Researcher: What is the target?

Modeller: A response regulator receiver domain-containing protein from Roseobacteraceae; the sequence may cover just one domain. The site spans helices, strands and loops, with exposed aromatic side chains bordered by charged ones.

Researcher: The target sequence is MHAAPTSDFPQAWDGEGTVPPVLLLIEDDDCDAAAFLRAFSKAGLKNPVRRVFDGRAALDHLRSRALNDARKVIILLDLNLPRMNGHEFLTELRKDSALRHAAVFVMTTSRDHDDVARAYDRNVAGYIVKDTGTPDLTEFVRFLGDYAGMVLLPNVVVGTEASDGTS

The starting binder, a nanobody, is QVQLVETGGGLVQPGGSLRLSCTASGFISGPKIYTWYRQAPGKQRELVAVIFEVRETINYTDSVRGRFTISRDNTKNMVYLQMNSLKPEDTAVYYCNVFFRGSWGQGTQVTVSS

The predicted pose of the binder on its target:
Amino acid sequence: MHAAPTSDFPQAWDGEGTVPPVLLLIEDDDCDAAAFLRAFSKAGLKNPVRRVFDGRAALDHLRSRALNDARKVIILLDLNLPRMNGHEFLTELRKDSALRHAAVFVMTTSRDHDDVARAYDRNVAGYIVKDTGTPDLTEFVRFLGDYAGMVLLPNVVVGTEASDGTS
Amino acid sequence: QVQLVETGGGLVQPGGSLRLSCTASGFISGPKIYTWYRQAPGKQRELVAVIFEVRETINYTDSVRGRFTISRDNTKNMVYLQMNSLKPEDTAVYYCNVFFRGSWGQGTQVTVSS
Repeated sequence: MHAAPTSDFPQAWDGEGTVPPVLLLIEDDDCDAAAFLRAFSKAGLKNPVRRVFDGRAALDHLRSRALNDARKVIILLDLNLPRMNGHEFLTELRKDSALRHAAVFVMTTSRDHDDVARAYDRNVAGYIVKDTGTPDLTEFVRFLGDYAGMVLLPNVVVGTEASDGTS
Repeated sequence: QVQLVETGGGLVQPGGSLRLSCTASGFISGPKIYTWYRQAPGKQRELVAVIFEVRETINYTDSVRGRFTISRDNTKNMVYLQMNSLKPEDTAVYYCNVFFRGSWGQGTQVTVSS
């Protein structure tokens, strides 16, 4: 059963003054995605997590009005993706007037200096190399949660049509 | 994993100042995210300040904004936290970390007491 088109909001604010941002994981490798999700669970964070498999699916999701309800997004991006790869995604993201300010952290196996330079040319917030010596992701995921609570993140989707189909 | 060593803590009266230092004992390739955290007794570790190496973007938690300053020395692989106008609620063990490969060190105790 597909999820109903209901109000699938982030976890409700319980008096702390902020709504946790959505973590959008753009990762086609099931093992890498599972490792991140395990770290997320171990960190005890309550942020909603959405996973998509390529840059096109990521753009479709970001353009979805589901995130428009005062929700903010942190994007975790692998560069090595099928169909629309991570660099192509970054280029399209930064061209889109509604999405160009989205916060992006690259998490990829590439140590290539050109990959790093190209990502930072597209204003990524960080570039993290995944390798066999990569430390426990739990601490980095905790940082992401802490950082999201510390800063004002831009809304990445501005939609005015979300509720009109029924009124 | 890179070892991180925090120094500069101590006992200080309210309104006083301290400067914390953080030294990394190894090489970390690629752009880095430098952080200071603190943990008061019985509380969870709290992110206090962050500086992203790229474009040197800096953020602080609200309770220290305007009183604390994070900085780094590009040539010495060092990170600092200048703490001014200290309050009793700033009492904590302070830790630095460098993402992605830093390991938590022992921290340095800051005690603000009259």

Modeller: Numbering runs sequentially along each chain, without an antibody scheme. All structures and outcomes here are computed, not measured. Each design is compared with the reference, the best so far.

Researcher: Would you expect R55Q, in the binder's CDR2, to destabilise the complex?

Modeller: No, predicted stability stays about the same. R55 hydrogen-bonds to the target's N123, whereas glutamine only grazes N123 and A125. Binder V50 also picks up target M150. The positive charge seems dispensable here, but the reference stays.

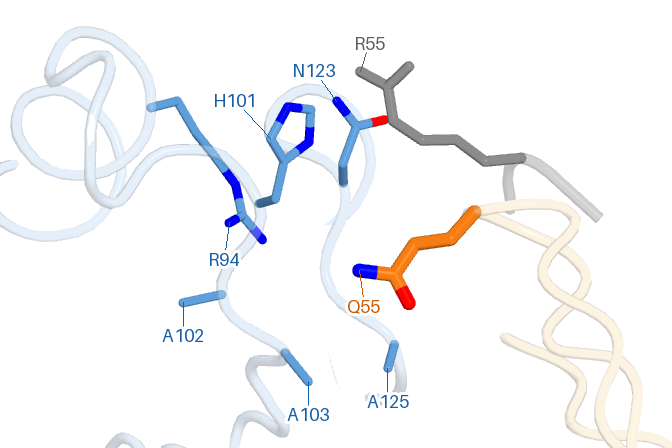
R55Q near target N123 and A125, with the old binder laid onto the new pose; the old side chain is gray, the new one orange and target residues blue. The close-ups each come from a single predicted structure, whose polar contacts are dashed; the text follows the consensus of the predictions, so the two can differ.

Researcher: Evaluate N59F, also in CDR2: better binder, worse or equivalent?

Modeller: A far worse binder, by prediction. The small, polar N59 rests against the target's V151. With phenylalanine there is no reliable pose, so there are no new contacts to interpret.

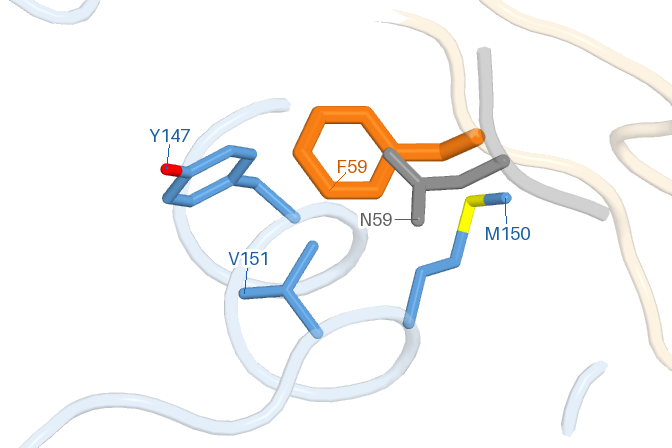
N59F with target Y147, M150 and V151.

Researcher: How does N59I alter recognition of the target?

Modeller: Predicted recognition worsens sharply. Isoleucine might seem a natural partner for the target's V151, but again no trustworthy complex emerges, even without a bulky ring.

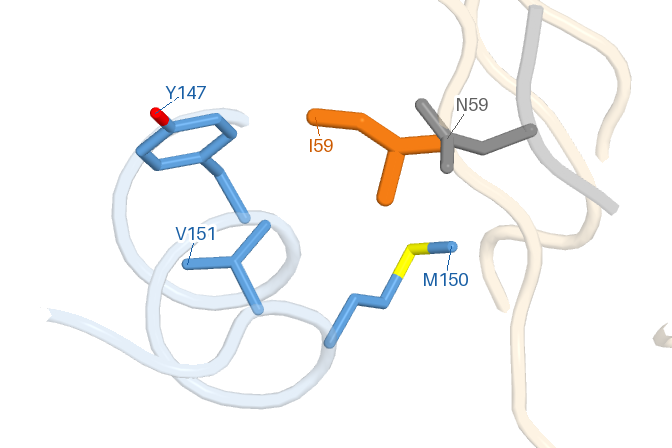
N59I with target Y147, M150 and V151.

Researcher: How would you characterise the impact of N59Y on the bound state?

Modeller: The modelled bound state is greatly destabilised. Tyrosine offers a polar hydroxyl, yet its pose is just as uncertain. The starting design appears sensitive to losing N59, though the contacts don't say why.

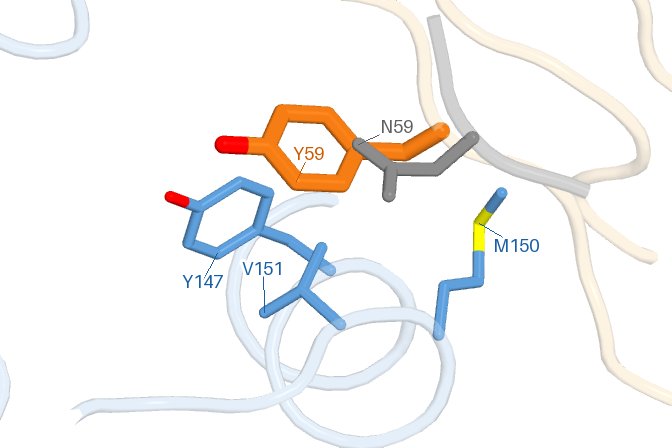
N59Y with target Y147, M150 and V151.

Researcher: Would you expect F100W, in CDR3, to destabilise the complex?

Modeller: No, stability likely stays about level. F100 lies against the target's I128 and F140. Tryptophan keeps only I128, and binder R101 loses its salt bridge to target D131. The larger ring brings no evident advantage, so F100 stays.

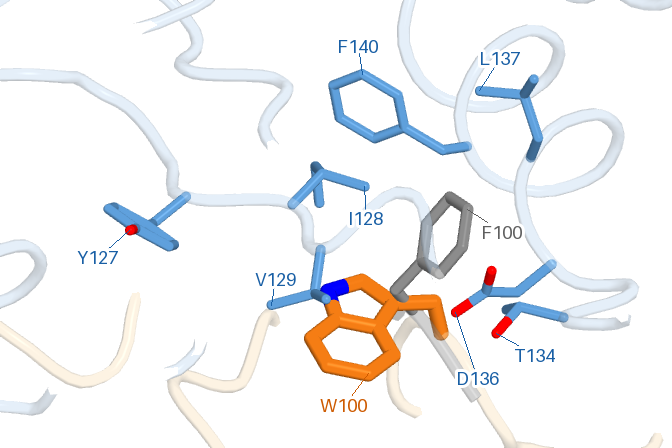
F100W with target residues including I128 and F140.

Researcher: Evaluate G102S, in the same loop.

Modeller: It is predicted to bind better. Glycine has no lasting contact, while serine sits against the target's D136, and binder F100 gains a backbone-to-backbone hydrogen bond with that residue. Binder F99 trades target E139 and F143 for I128 and P135, and binder I33 leaves F143. Serine is less flexible than glycine, so it may settle CDR3 against the target's loop. This design becomes the reference.

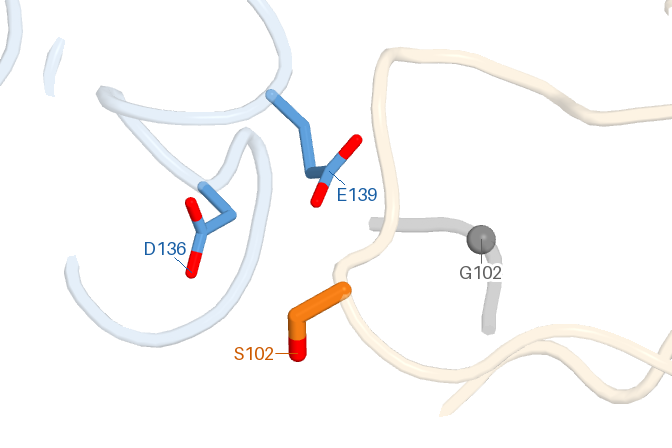
G102S with target D136 and E139, the old binder laid onto the new pose.

Researcher: How does R55L alter recognition?

Modeller: Recognition is predicted to worsen. In this reference, R55 hydrogen-bonds to the backbone of the target's Y120. Leucine can touch Y120, but its side chain cannot make that bond. The pose shifts: binder F99 returns to target F143 and leaves I128, and both F99 and F100 lose target P135. Since glutamine was tolerated earlier, polarity may matter more than charge at 55.

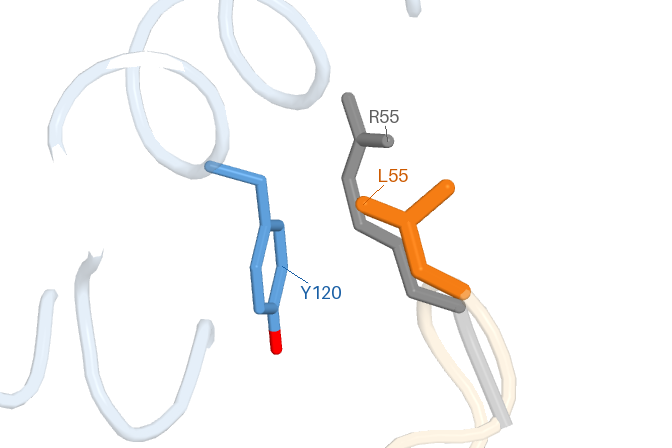
R55L with target Y120, the old binder laid onto the new pose.

Researcher: What is the impact of I33V, in CDR1, on the bound state?

Modeller: It is destabilised in the prediction. I33 just brushes the target's strand at G126 and I128, and valine, one carbon shorter, makes no consistent contact. Binder F100 also loses target E139. Even that light touch may help support the interface.

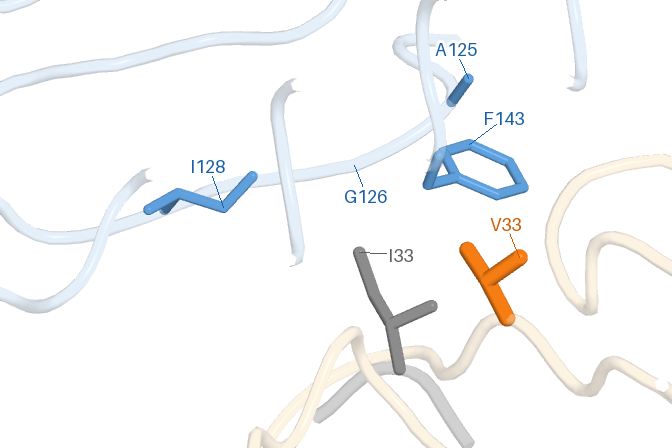
I33V with target A125, G126, I128 and F143.

Researcher: Would you expect S29L, also in CDR1, to destabilise the complex?

Modeller: Yes, the complex is likely destabilised. S29 hydrogen-bonds to the target's R111, while leucine merely leans on it. A hydrogen bond appears between binder Y37 and target D146, without making up the difference. The arginine's charged tip probably suits a hydroxyl better than a hydrocarbon.

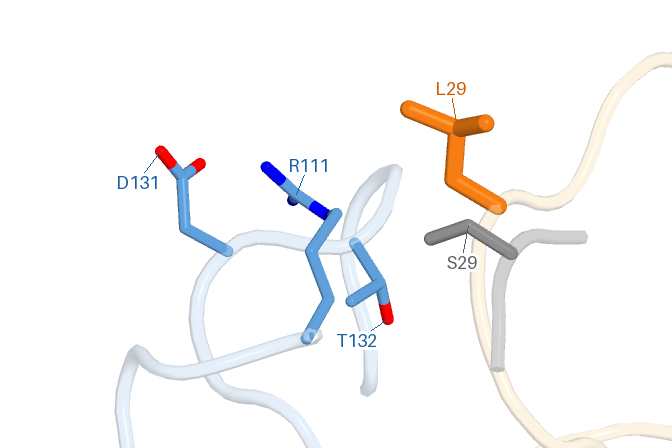
S29L with target R111, D131 and T132.

Researcher: Evaluate R101H, in CDR3.

Modeller: The prediction is a worse binder. R101 hydrogen-bonds to the target's T134, whereas the shorter histidine only skims P135. Binder F100 loses its backbone bond to target D136, and binder F99 moves from target I128 and P135 back to E139. Binder I33 and Y37 regain target F143 and D146, respectively. Much of the rearrangement that came with G102S is undone, suggesting that arginine's reach helps hold the loop in place.

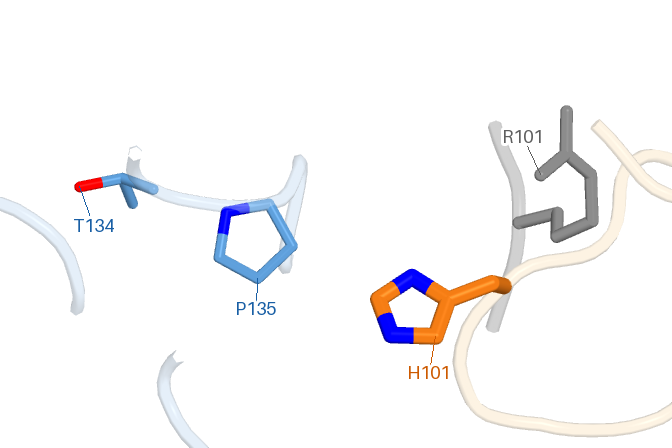
R101H with target T134 and P135.

Researcher: How does P31Q, in CDR1, alter recognition?

Modeller: Modelled recognition worsens. Proline nestles against the target's Y120 ring, while glutamine makes only glancing contact with V116, Y127 and V129. Binder Y37 and F52 gain target D146 and F143, respectively, but CDR3 loses contacts with target I128 and P135, along with the backbone bond to D136. A compact, rigid, nonpolar residue probably suits this hydrophobic patch better than a flexible amide.

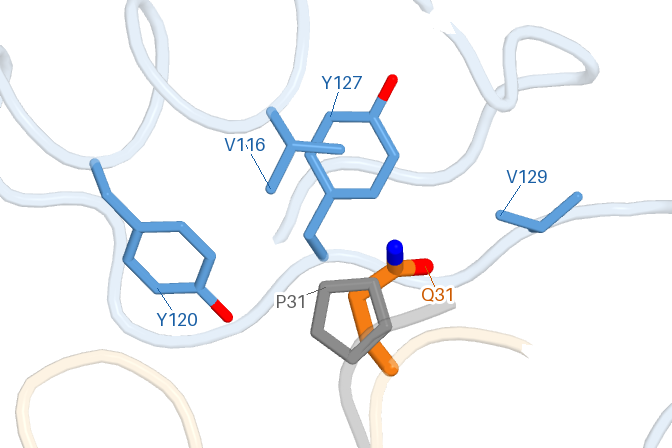
P31Q with target V116, Y120, Y127 and V129.

Researcher: How would you characterise the impact of F52A, in CDR2?

Modeller: The bound state is predicted to be severely destabilised. F52 sits against the target's F105, A125 and Y147, bridging strands and a helix region through nonpolar contact. With alanine, no dependable pose is found. The ring is plausibly an anchor that a methyl group cannot replace.

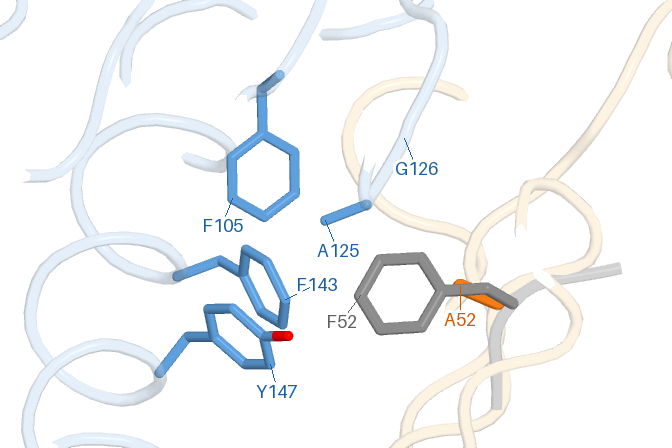
F52A laid onto the earlier design's pose, with target F105, A125, G126, F143 and Y147.

Researcher: Would you expect F99N, in CDR3, to destabilise the complex?

Modeller: No, the complex is likely stabilised, and by a large margin. F99 lies against the target's I128, T134 and P135; N99 instead makes a backbone hydrogen bond to T134. Binder I33 now packs against target I128, and framework R45 forms a salt bridge with target E139. Binder P31 exchanges target Y120 for Y127, and binder V50 loses target Y147. Removing the ring may let the binder seat itself better, so the benefit need not come from the amide itself. This is the new reference, carrying G102S+F99N.

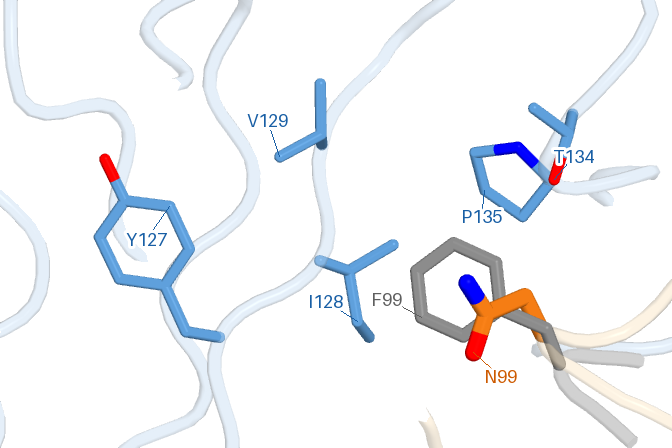
F99N with target residues including I128, T134 and P135.

Researcher: Evaluate N59I on this reference.

Modeller: Roughly equivalent in predicted binding. Isoleucine extends the contact from the target's V151 to Y147 and M150, and binder T61 also reaches M150. In exchange, binder F52 loses target Y147, and binder R65 loses its hydrogen bond to the M150 backbone. The same swap was very damaging in the starting design, so perhaps a better-seated CDR3 makes this position more forgiving. N59 stays.

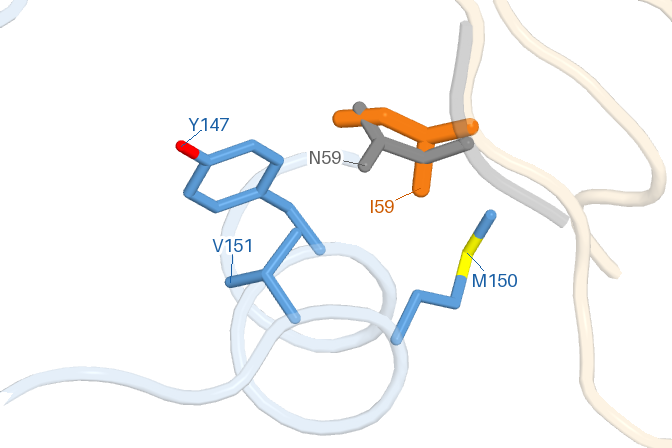
N59I with target Y147, M150 and V151.

Researcher: How does S102K, in CDR3, alter recognition?

Modeller: Predicted recognition is essentially unchanged. Lysine rests against the target's D136 as serine does, with no salt bridge despite the opposite charges. That fits the idea that replacing glycine matters more than the particular side chain. The reference keeps serine.

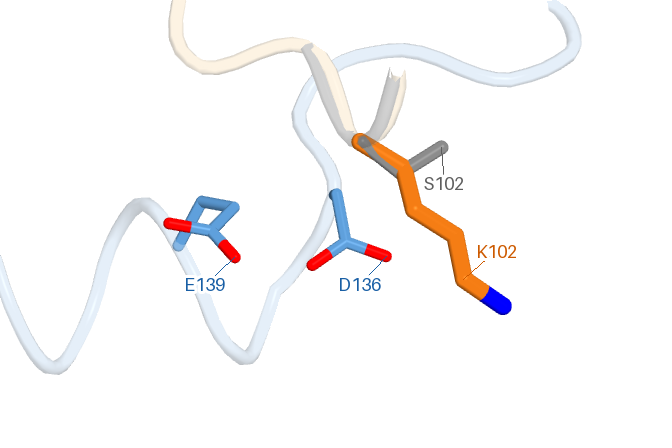
S102K with target D136 and E139.

Researcher: Which design is best overall?

Modeller: The one with G102S+F99N, which has a confidently modelled interface and is predicted to bind far better than the start. Its sequence is QVQLVETGGGLVQPGGSLRLSCTASGFISGPKIYTWYRQAPGKQRELVAVIFEVRETINYTDSVRGRFTISRDNTKNMVYLQMNSLKPEDTAVYYCNVNFRSSWGQGTQVTVSS

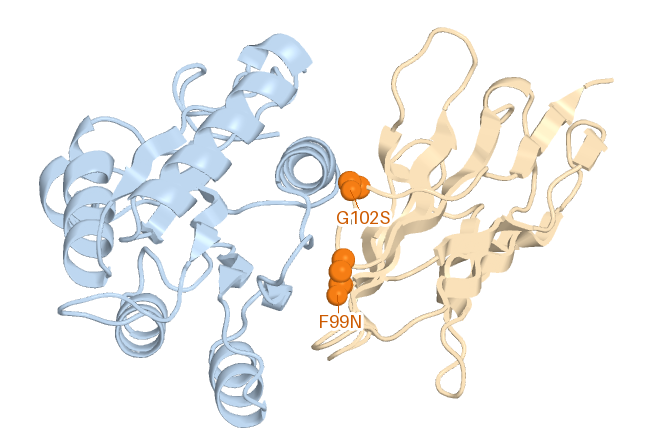
The whole final complex, with the target pale blue, the binder pale orange and side chains that differ from the start as orange spheres.

Researcher: So what does this target want from a binder?

Modeller: The predictions favor nonpolar cover for its hydrophobic face: aromatic F52 against target F105 and Y147, aromatic F100 against target I128, F140 and F143, compact P31 by target V116 and Y127, and I33 long enough to reach target I128. Binder T35, L47 and V50 also cover target F143, though no swap tests them.

Around that face, they favor polar partners: S29 for target R111, a hydrogen-bonding side chain at 55 near target Y120 and N123, and R45 opposite target E139. In CDR3, they favor small, polar N99, long R101, and serine or lysine over glycine at 102, with backbone bonds to target T134 and D136.

They weigh against trimming binder positions 33 or 52, leucine at 29 or 55, glutamine at 31, histidine at 101 and phenylalanine at 99. Asparagine is the safest choice at 59, where tolerance of isoleucine depends on the rest of the binder.